# Improving a nanobody against a DUF2913 domain-containing protein, one trial at a time

The target is a DUF2913 domain-containing protein from Bacteria: MSDITYNQAVLEFAIAGLEALSEASAKSSSVRTPAAESHFLCSWMVTALKQRTFSKLVADDLTLWIRQGRSMGAGAELKMLLEKIKAQYSYISDKQAGLGQSLNAMLTELEGQEWIVITDQEVTKKLKLDSDGCNSLVISDEQYSQRIEGDEIIKPITLYVRADETEFAQIAYRHDLLLSPGNKKSSLIKHHKAYQVWPKNLQPALTILQAL

The starting binder is a nanobody, with residues numbered sequentially along the chain: QVQLQESGGGLVQPGGSLRLSCAASGFTSSIYAVGWFRQAPGKEREFVAASDWSGTATNYADSVKGRFTISTDNAKNTVYLQMNSLNSGDTAVYYCAARLRPRGSARSAEYYDYWGQGTQVTVSS

In silico complex, binder last:
């Protein structure tokens, strides 16, 4: 049993980084441009990683964000990244129950927007979808039948989706569902990416972040 | 293994209101979504409204949008259709229907697995 979840770890990290930046900005006006903010946060992350200040659950994220800060300068927008994490993971922190009903509500909304939604077939590379350009979402018969009990998701569910990722992620988030990043290589359906929703929104890694 | 029973139909004057109820029984834990359809004499059965079982997402036919409201009460296994500003074009037998899985469209009767027996709504002065 883990003492801390990825969600808790990444939220704590984002809060700490934004507080450190706020303190630095209060002491010096030179830490107020996007470039200066990203530089400060990049240096702060290097120290945090080296000193193991935060859970190892976010260590890979820190490595990535440090690399981005070094290569992209102001374009990394590290303050905005942490603000998105803080907003999203604060909001979702009490959205752990009833996610089976949340999923079904999302699927109903998608059908109302004329998406093709399929949950009663096996997913194979031979699965033919005549979407005629429409957005589509597929959940295998096995996962839909076995991974939802009552109102709850009890194991990770894979969603195969053909749609604009930003649009789909916004819809899922409105229904209190965090999404893994879309994965084309793990997808079994041509033109679809694989996404996952997890029990209690407890994903093991960073999810798609919403714009502020 | 899901049974649906409509009630609340009747005679109402133009401009009036009526609330239909649909009691679900049997294997109701498997319901994904519910809907209302109607059929006037000599016409095809047509879509009226649909909702997911929790009542969070709704969908309406253009002819009833703004006048009708679908709702659910999971604790009572009941679906409602509140009908306001009724006119003679709303005269029909109203059917409650349930879907066990998302497949296809909420607007097409062919994707609904279980149906009630219907309740008559008559709008007449």
């Amino acid at each position: 049993m883990s003492d801390i979840t990825y969600n808790q770890a990444v939220l704590e990290f984002a809060i700490a980084g934004l507080e450190a930046l706020s303190e630095a900005s209060a002491k010096s006006s030179s830490v107020r441009t996007p470039a200066a903010e990203s530089h400060f946060l990049c240096s702060w992350m290097v120290t945090a990683l080296k000193q193991r200040t935060f859970s190892k659950l976010v260590a890979d994220d820190l490595t990535l964000w440090i690399r981005q800060g070094r290569s992209m300068g102001a374009g990394a927008e590290l303050k905005m990244l942490l603000e998105k994490i803080k907003a999203q993971y604060s909001y979702i922190s009490d959205k752990q129950a009833g996610l089976g009903q949340s999923l079904n509500a999302m699927l109903t909304e998608l059908e109302g927007q004329e998406w093709i939604v399929i949950t009663d077939q096996e997913v194979t590379k031979k699965l033919k979808l005549d979407s005629d350009g429409c957005n589509s979402l597929v959940i295998s018969d096995e996962q839909y039948s076995q991974r939802i009990e009552g109102d709850e998701i009890i194991k990770p569910i894979t969603l195969y989706v053909r749609a604009d990722e930003t649009e789909f992620a916004q819809i899922a988030y409105r229904h209190d569902l965090l999404l893994s990043p879309g994965n084309k290589k793990s997808s079994l359906i041509k033109h679809h990416k694989a996404y996952q929703v997890w029990p209690k929104n407890l994903q093991p890694a960073l999810t798609i972040l919403q714009a502020l | 293994q899901v049974q649906l029973q409509e009630s609340g139909g009747g005679l109402v004057q133009p401009g009036g209101s009526l609330r239909l109820s649909c009691a679900a029984s049997g294997f109701t834990s498997s319901i994904y979504a519910v809907g209302w359809f109607r059929q006037a004499p000599g016409k095809e059965r047509e879509f009226v409204a649909a909702s997911d079982w929790s009542g969070t997402a709704t969908n309406y036919a253009d002819s009833v949008k703004g006048r009708f409201t679908i709702s659910t009460d999971n604790a009572k296994n009941t679906v409602y259709l509140q009908m306001n500003s009724l006119n003679s074009g709303d005269t029909a037998v109203y059917y409650c229907a349930a879907r066990l899985r998302p497949r296809g469209s909420a607007r097409s009767a062919e994707y609904y697995d279980y149906w009630g027996q219907g309740t008559q709504v008559t709008v007449s002065s």

Structures and outcomes alike are computed by a prediction model, not measured, and may not reflect real binding.

Trial 1. The starting design is the first reference. Two mutations are made in the binder: Tyr32 to Leu in CDR1 and Arg101 to Lys in CDR3. Together they are predicted to diminish binding, so the reference stays. The model finds no settled placement for the binder before or after, so no contact can explain the drop. Leu does lack the hydroxyl of Tyr, while Lys keeps the positive charge of Arg.

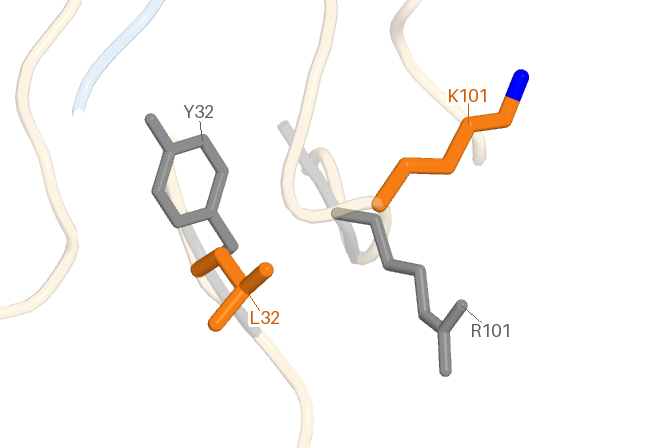
Tyr32 to Leu and Arg101 to Lys, with the old side chains gray, the new ones orange and any target residues blue, though none is close enough to be drawn here. The close-ups each come from a single predicted structure, whose polar contacts are dashed; the text follows the consensus of the predictions, so the two can differ.

Trial 2. The mutations are Asp52 to Phe in CDR2 and Arg101 to Tyr in CDR3. Predicted binding is reduced, and the reference is kept. Both mutations replace a charged side chain with an aromatic one, but with the binder still not reliably placed, the structure cannot say which matters.

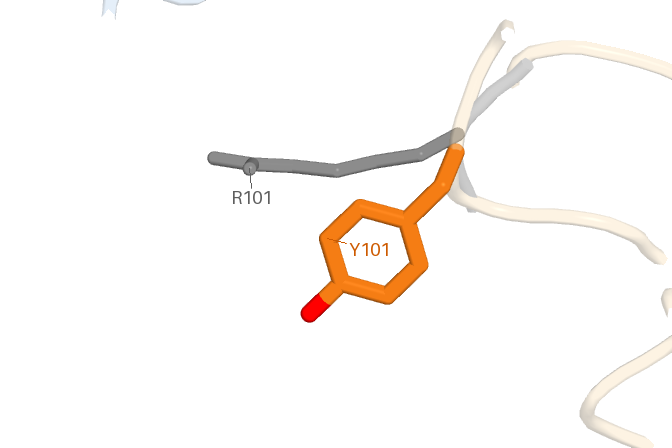
Arg101 to Tyr, with no target residue close enough to be drawn.

Trial 3. Asp52 becomes Asn and Asn59 becomes Gln, both in CDR2. Predicted binding is essentially unchanged, and the reference stays. These are gentle swaps: Asn is about the size of Asp without its charge, and Gln is a slightly longer Asn. The binding position remains uncertain, so this says little about either residue's role.

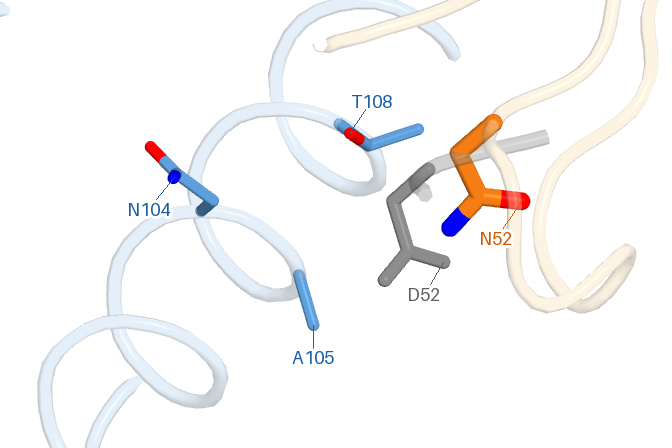
Asp52 to Asn, with target residues Asn104, Ala105 and Thr108.

Trial 4. Two CDR3 mutations are tried, Pro102 to Val and Ala106 to Trp. Computed binding goes down, and the reference is unchanged. Trp is far bulkier than Ala, and Val lacks the rigid ring of Pro, but without a dependable pose neither can be singled out.

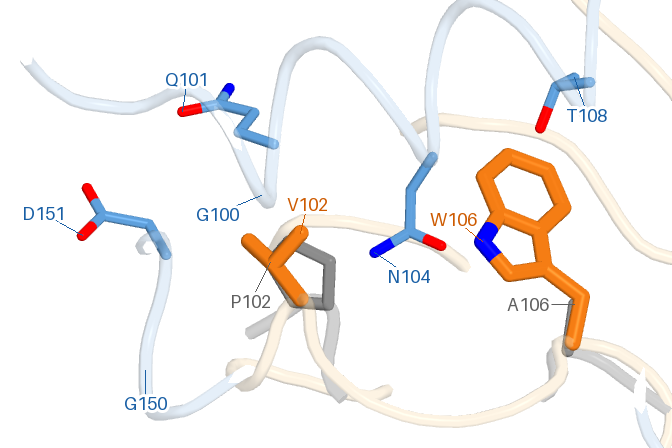
Pro102 to Val and Ala106 to Trp, with target residues Gly100, Gln101, Asn104, Thr108, Gly150 and Asp151.

Trial 5. Tyr32 to Asp in CDR1 is combined with Pro102 to Thr and Gly104 to Leu in CDR3. The set is predicted to destabilize the complex, so the reference remains. An aromatic residue gives way to a charged one at position 32, but the model still offers no trustworthy contacts to connect with the result.

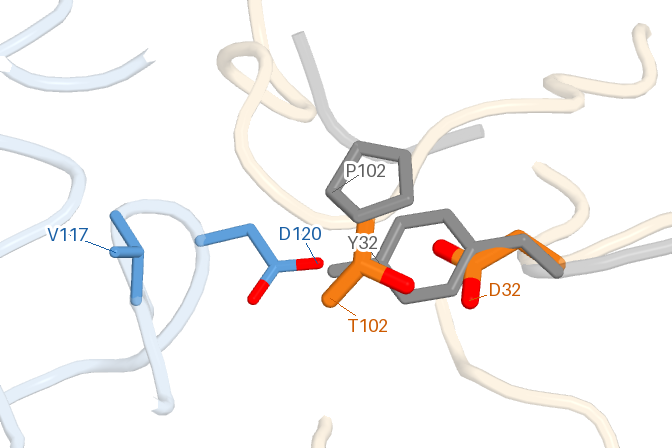
Tyr32 to Asp and Pro102 to Thr, with target residues Val117 and Asp120.

Trial 6. The mutations are Tyr32 to Asn in CDR1, and Arg99 to Pro and Arg101 to Glu in CDR3. Predicted binding is reduced, and the reference stands. CDR3 loses two positive charges and gains a negative one. Whether that is the cause remains open, as the binder is again not firmly placed.

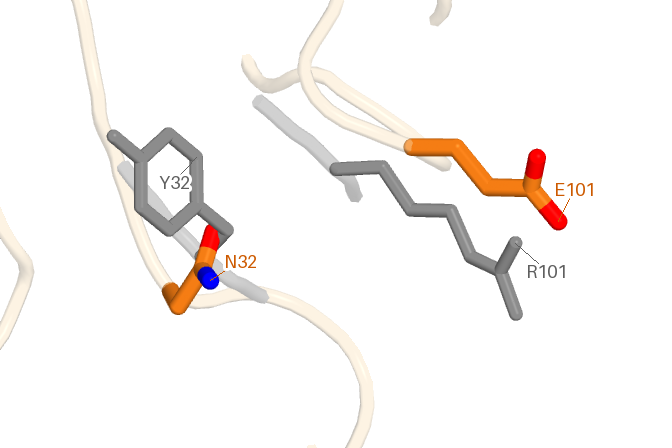
Tyr32 to Asn and Arg101 to Glu, with no target residue close enough to be drawn.

Trial 7. Ser54 to His and Asn59 to His in CDR2 join Arg103 to Phe in CDR3. The trio is predicted to boost binding by a large margin and becomes the new reference. The binder now has a definite predicted position. His54 rests against the target's Gln101 and hydrogen-bonds to Asp151, His59 sits against Gly112, and Phe103 lies on Asp120. The larger side chains probably offer more contact surface, though the gain cannot be divided among them.

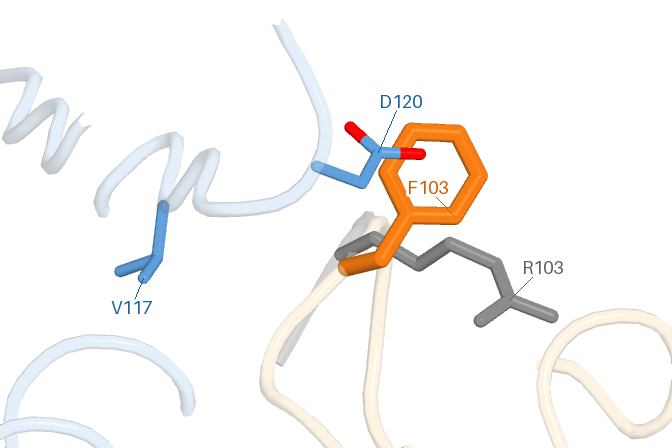
Arg103 to Phe, with target residues Val117 and Asp120.

Trial 8. Two CDR2 residues become Ser: Asp52 and His54. Predicted binding falls sharply, and the reference is kept. In the reference, Asp52 contacts Ala105 and Thr108, while His54 touches Gln101 and hydrogen-bonds to Asp151. With both replaced, the settled pose disappears. The small Ser side chains probably reach less of the target, but the two losses are not separated.

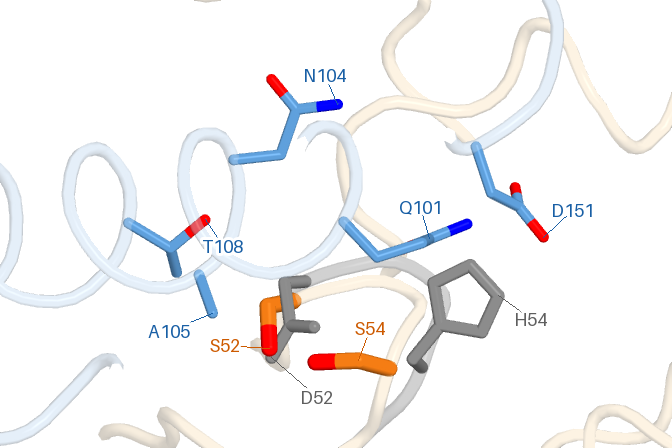
Asp52 to Ser and His54 to Ser, with target residues Gln101, Asn104, Ala105, Thr108 and Asp151.

Trial 9. Thr56 becomes Ile in CDR2, and Phe103 returns to the original Arg in CDR3. Computed binding goes up by a large margin, making this the new reference. Thr56 touches only Ala105, whereas Ile56 also reaches Gln101. Arg103 keeps the contact with Asp120, where its positive charge probably suits the acidic neighbor better than Phe does. Elsewhere, Ala106 gains a contact with Glu111, while Tyr32 and Pro102 each lose one. The two mutations share the credit.

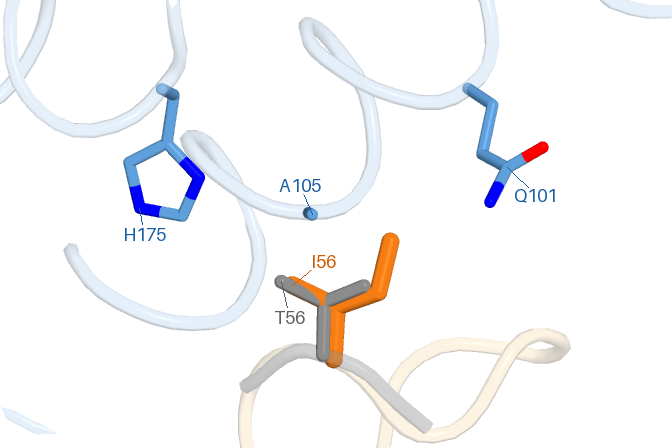
Thr56 to Ile, with target residues Gln101, Ala105 and His175.

Trial 10. The mutations are Ile56 to Phe in CDR2 and Arg101 to Pro in CDR3. They are predicted to destabilize the complex severely, and the reference stays. Phe56 still touches Gln101 and Ala105, as Ile does. Arg101, however, forms a salt bridge with Asp141, a hydrogen bond to Ser145 and contacts with Asp120 and Tyr144; Pro101 keeps only Asp120. The lost charge pairing is a likely contributor, though Phe56 is not cleared.

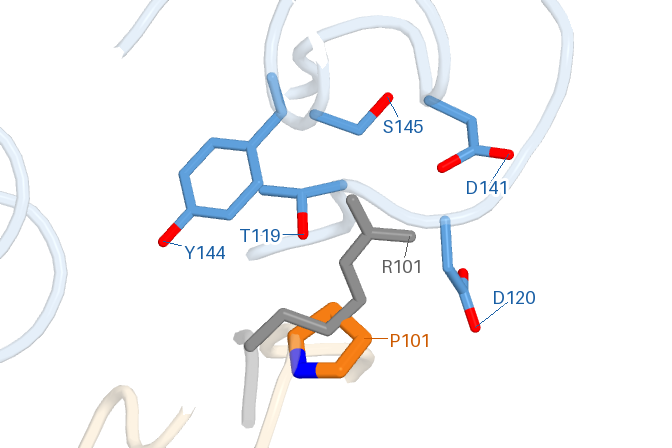
Arg101 to Pro, with target residues Thr119, Asp120, Asp141, Tyr144 and Ser145.

Trial 11. Tyr32 to Arg, Asp52 to Tyr and Gly104 to Val change all three CDRs. Predicted binding is greatly reduced, and the reference is retained. Tyr32 lies against Asn104 and Leu107 and hydrogen-bonds to Thr108 and Glu111. Asp52 touches Ala105 and Thr108, and Gly104 pairs backbone to backbone with Val117. None of this survives in a reliable pose. Larger side chains at 52 and 104 may crowd the interface, but the trial cannot tell which mutation does the damage.

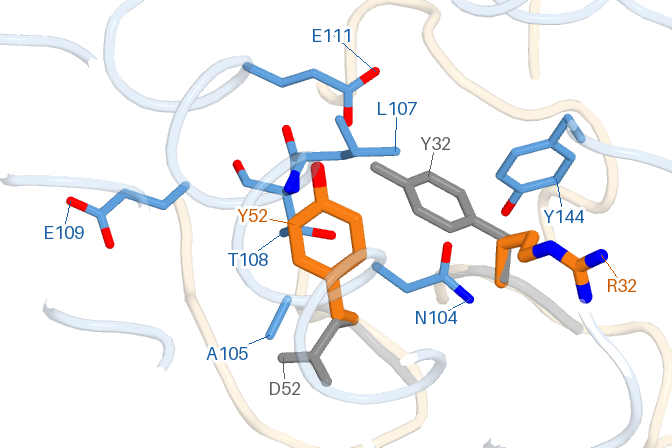
Tyr32 to Arg and Asp52 to Tyr, with target residues Asn104, Ala105, Leu107, Thr108, Glu109, Glu111 and Tyr144.

Trial 12. The mutations are Tyr32 to Asn in CDR1, and Arg99 to His and Pro102 to Gln in CDR3. They are predicted to diminish binding strongly, so the reference stands. At stake are Tyr32's contacts, Arg99's salt bridge with Glu111, and Pro102's place against Val117, Thr119 and Tyr144, where its own backbone hydrogen-bonds to Thr119. The firm pose is lost. Asn has no aromatic ring to replace Tyr's, which may be part of the cause.

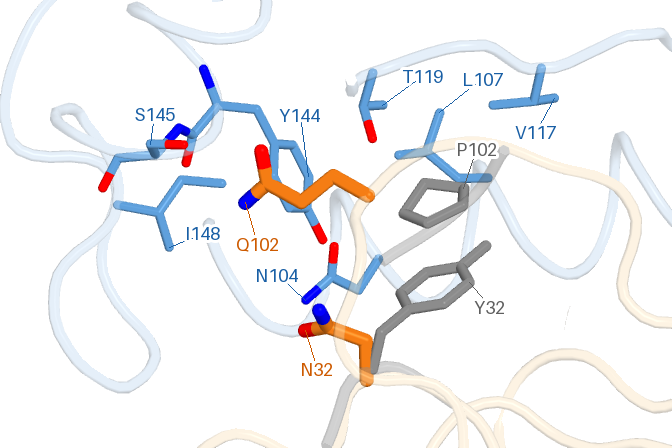
Tyr32 to Asn and Pro102 to Gln, with target residues Asn104, Leu107, Val117, Thr119, Tyr144, Ser145 and Ile148.

Trial 13. Ser29 to Phe in CDR1 is paired with His59 to Asn in CDR2. Computed binding goes down by a large margin, and the reference remains. The contacts do not account for this: residue 29 has no steady contact with the target either way, and Asn59 still touches Gly112 as His59 does. Nearby, Tyr32 gains a contact with Glu111 and Ala106 loses one.

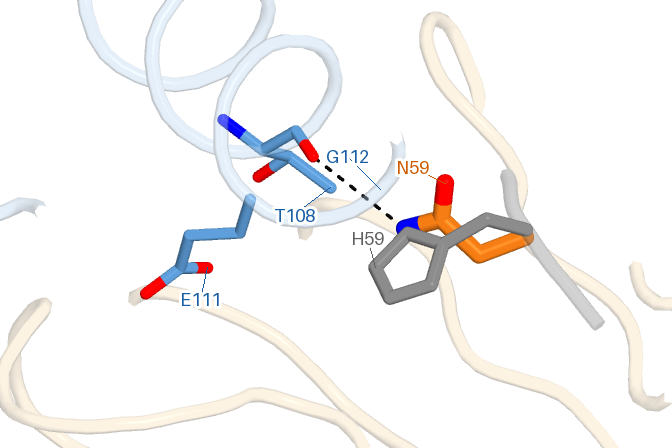
His59 to Asn, with target residues Thr108, Glu111 and Gly112.

Trial 14. Two CDR2 mutations, His54 to Ser and Ile56 to Thr, return both positions to their starting residues. Predicted binding is reduced, and the reference is kept. Ser54 still meets Gln101, but Thr56 touches only Ala105, whereas Ile56 also reaches Gln101. The smaller greasy surface of Thr is a plausible reason, though both mutations may contribute.

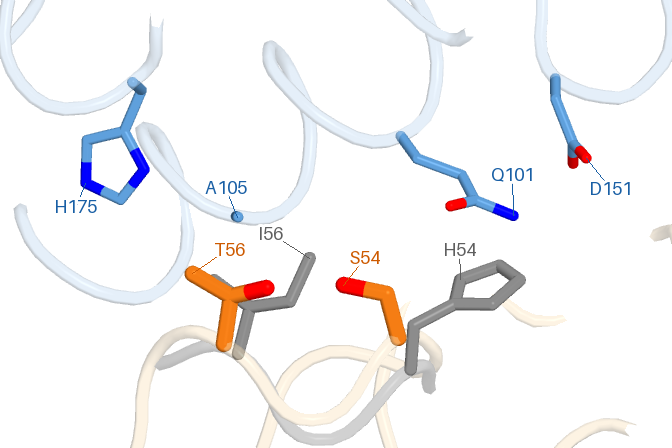
His54 to Ser and Ile56 to Thr, with target residues Gln101, Ala105, Asp151 and His175.

Trial 15. Asp52 to Thr in CDR2 is combined with Arg99 to Leu and Arg101 to Lys in CDR3. The combination is predicted to destabilize the complex heavily, and the reference stays. The binder moves to a different position: Thr52 now meets the target's Glu12, Lys101 hydrogen-bonds to the backbone of Gln51, and Leu99 has no steady partner. The salt bridges to Glu111 and Asp141 are gone. Uncharged Leu cannot replace the first, which may help explain the shift.

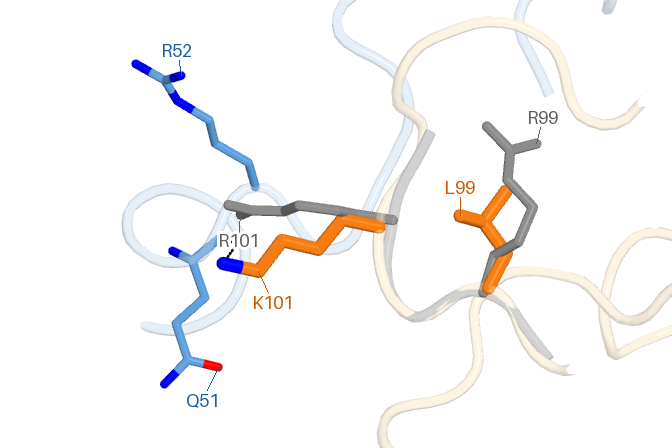
Arg99 to Leu and Arg101 to Lys, with target residues Gln51 and Arg52.

Trial 16. The mutations are Ala57 to Ser in CDR2 and Gly104 to Lys in CDR3. Predicted binding is improved, and this design becomes the new reference. Ser57 keeps Ala57's contacts with Ala105, Thr108 and Glu109, and its side chain adds a hydrogen bond to the backbone of Ala105. Lys104 keeps the backbone pairing with Val117 and also lies against Ile118. Pro102 regains Leu107. Both mutations add contacts without losing any, a likely reason for the gain, but their shares are unknown.

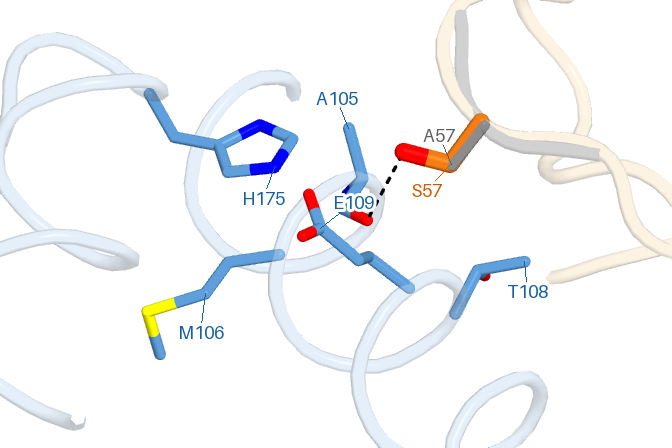
Ala57 to Ser, with target residues Ala105, Met106, Thr108, Glu109 and His175.

Trial 17. Tyr32 to Trp in CDR1, Ile56 to Leu in CDR2 and Ser105 to Ile in CDR3 are made together. Predicted binding drops steeply, so the reference is unchanged. Tyr32 has its hydrogen bonds to Thr108 and Glu111, Ile56 covers Gln101 and Ala105, and Ser105 only grazes Glu111. No dependable pose remains. Trp keeps an aromatic ring but is larger and lacks Tyr's hydroxyl, a possible factor among three.

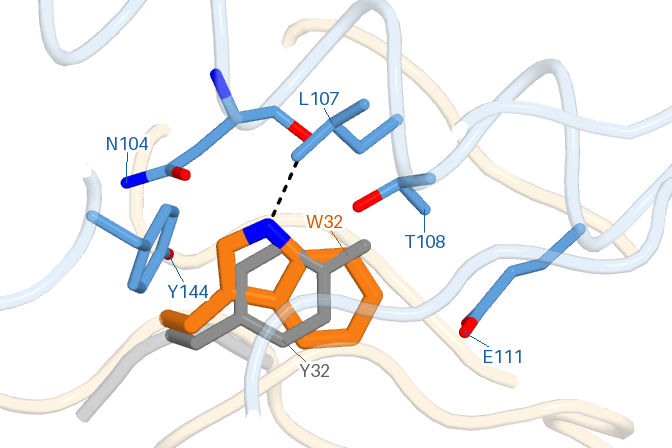
Tyr32 to Trp, with target residues Asn104, Leu107, Thr108, Glu111 and Tyr144.

Trial 18. The mutations are Ile56 to Arg in CDR2 and Arg103 to Asn in CDR3. Together they are predicted to diminish binding greatly, and the reference stays. Arg56 keeps Gln101 and Ala105 and even adds a hydrogen bond to Ser102 and a salt bridge with Asp176. Asn103, however, loses Asp120, its backbone bonding to Glu111 instead, and Pro102 loses Val117. The new contacts evidently do not compensate in the model, perhaps because Asn lacks Arg's charge beside Asp120.

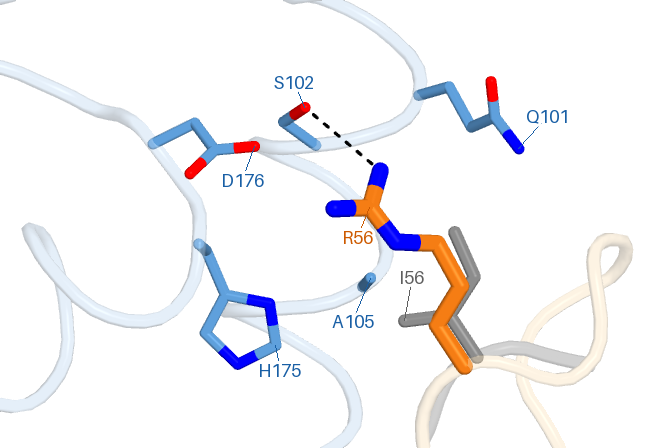
Ile56 to Arg, with target residues Gln101, Ser102, Ala105, His175 and Asp176.

The best design is therefore the one from trial 16, predicted to bind far better than the start. It carries His54, Ile56, Ser57, His59 and Lys104: QVQLQESGGGLVQPGGSLRLSCAASGFTSSIYAVGWFRQAPGKEREFVAASDWHGISTHYADSVKGRFTISTDNAKNTVYLQMNSLNSGDTAVYYCAARLRPRKSARSAEYYDYWGQGTQVTVSS

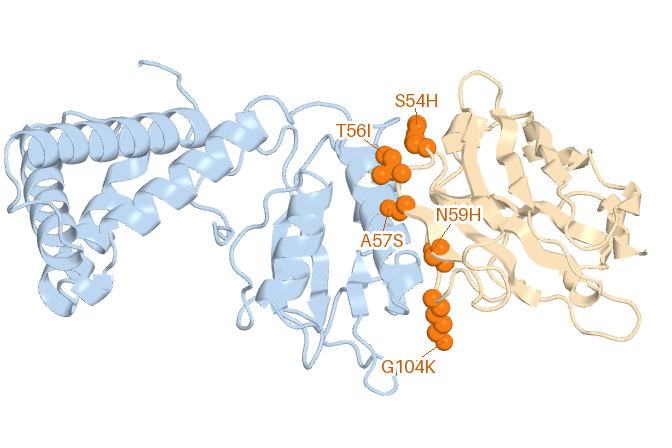
The whole final complex, with the target pale blue, the binder pale orange and the side chains that differ from the start shown as orange spheres.

What this target wants from a binder, as far as the predictions go, is a CDR2 that fits closely and a CDR3 that carries positive charge. In CDR1, they favor keeping Tyr32, which combines an aromatic ring with hydrogen bonds to Thr108 and Glu111; every replacement tried there belongs to a losing set. In CDR2, they favor Asp52 beside Ala105 and Thr108, His54 near Gln101, a mid-sized greasy Ile56 over Gln101 and Ala105, and a small polar Ser57. His59 also looks worth keeping, though its contacts do not show why.

In CDR3, the predictions favor Arg99 facing Glu111 and Arg101 facing Asp141. Lys at 101 appears only in losing sets, so positive charge alone may not be enough there. Pro102 is best left alone, Arg103 suits Asp120, and Lys104 can add contact with Ile118 while its backbone pairs with Val117. What to avoid is removing the arginines, replacing Tyr32, or trading Ile56 for Thr, Phe, Leu or Arg. Since every trial combines mutations, these are leads to test one at a time, not settled rules.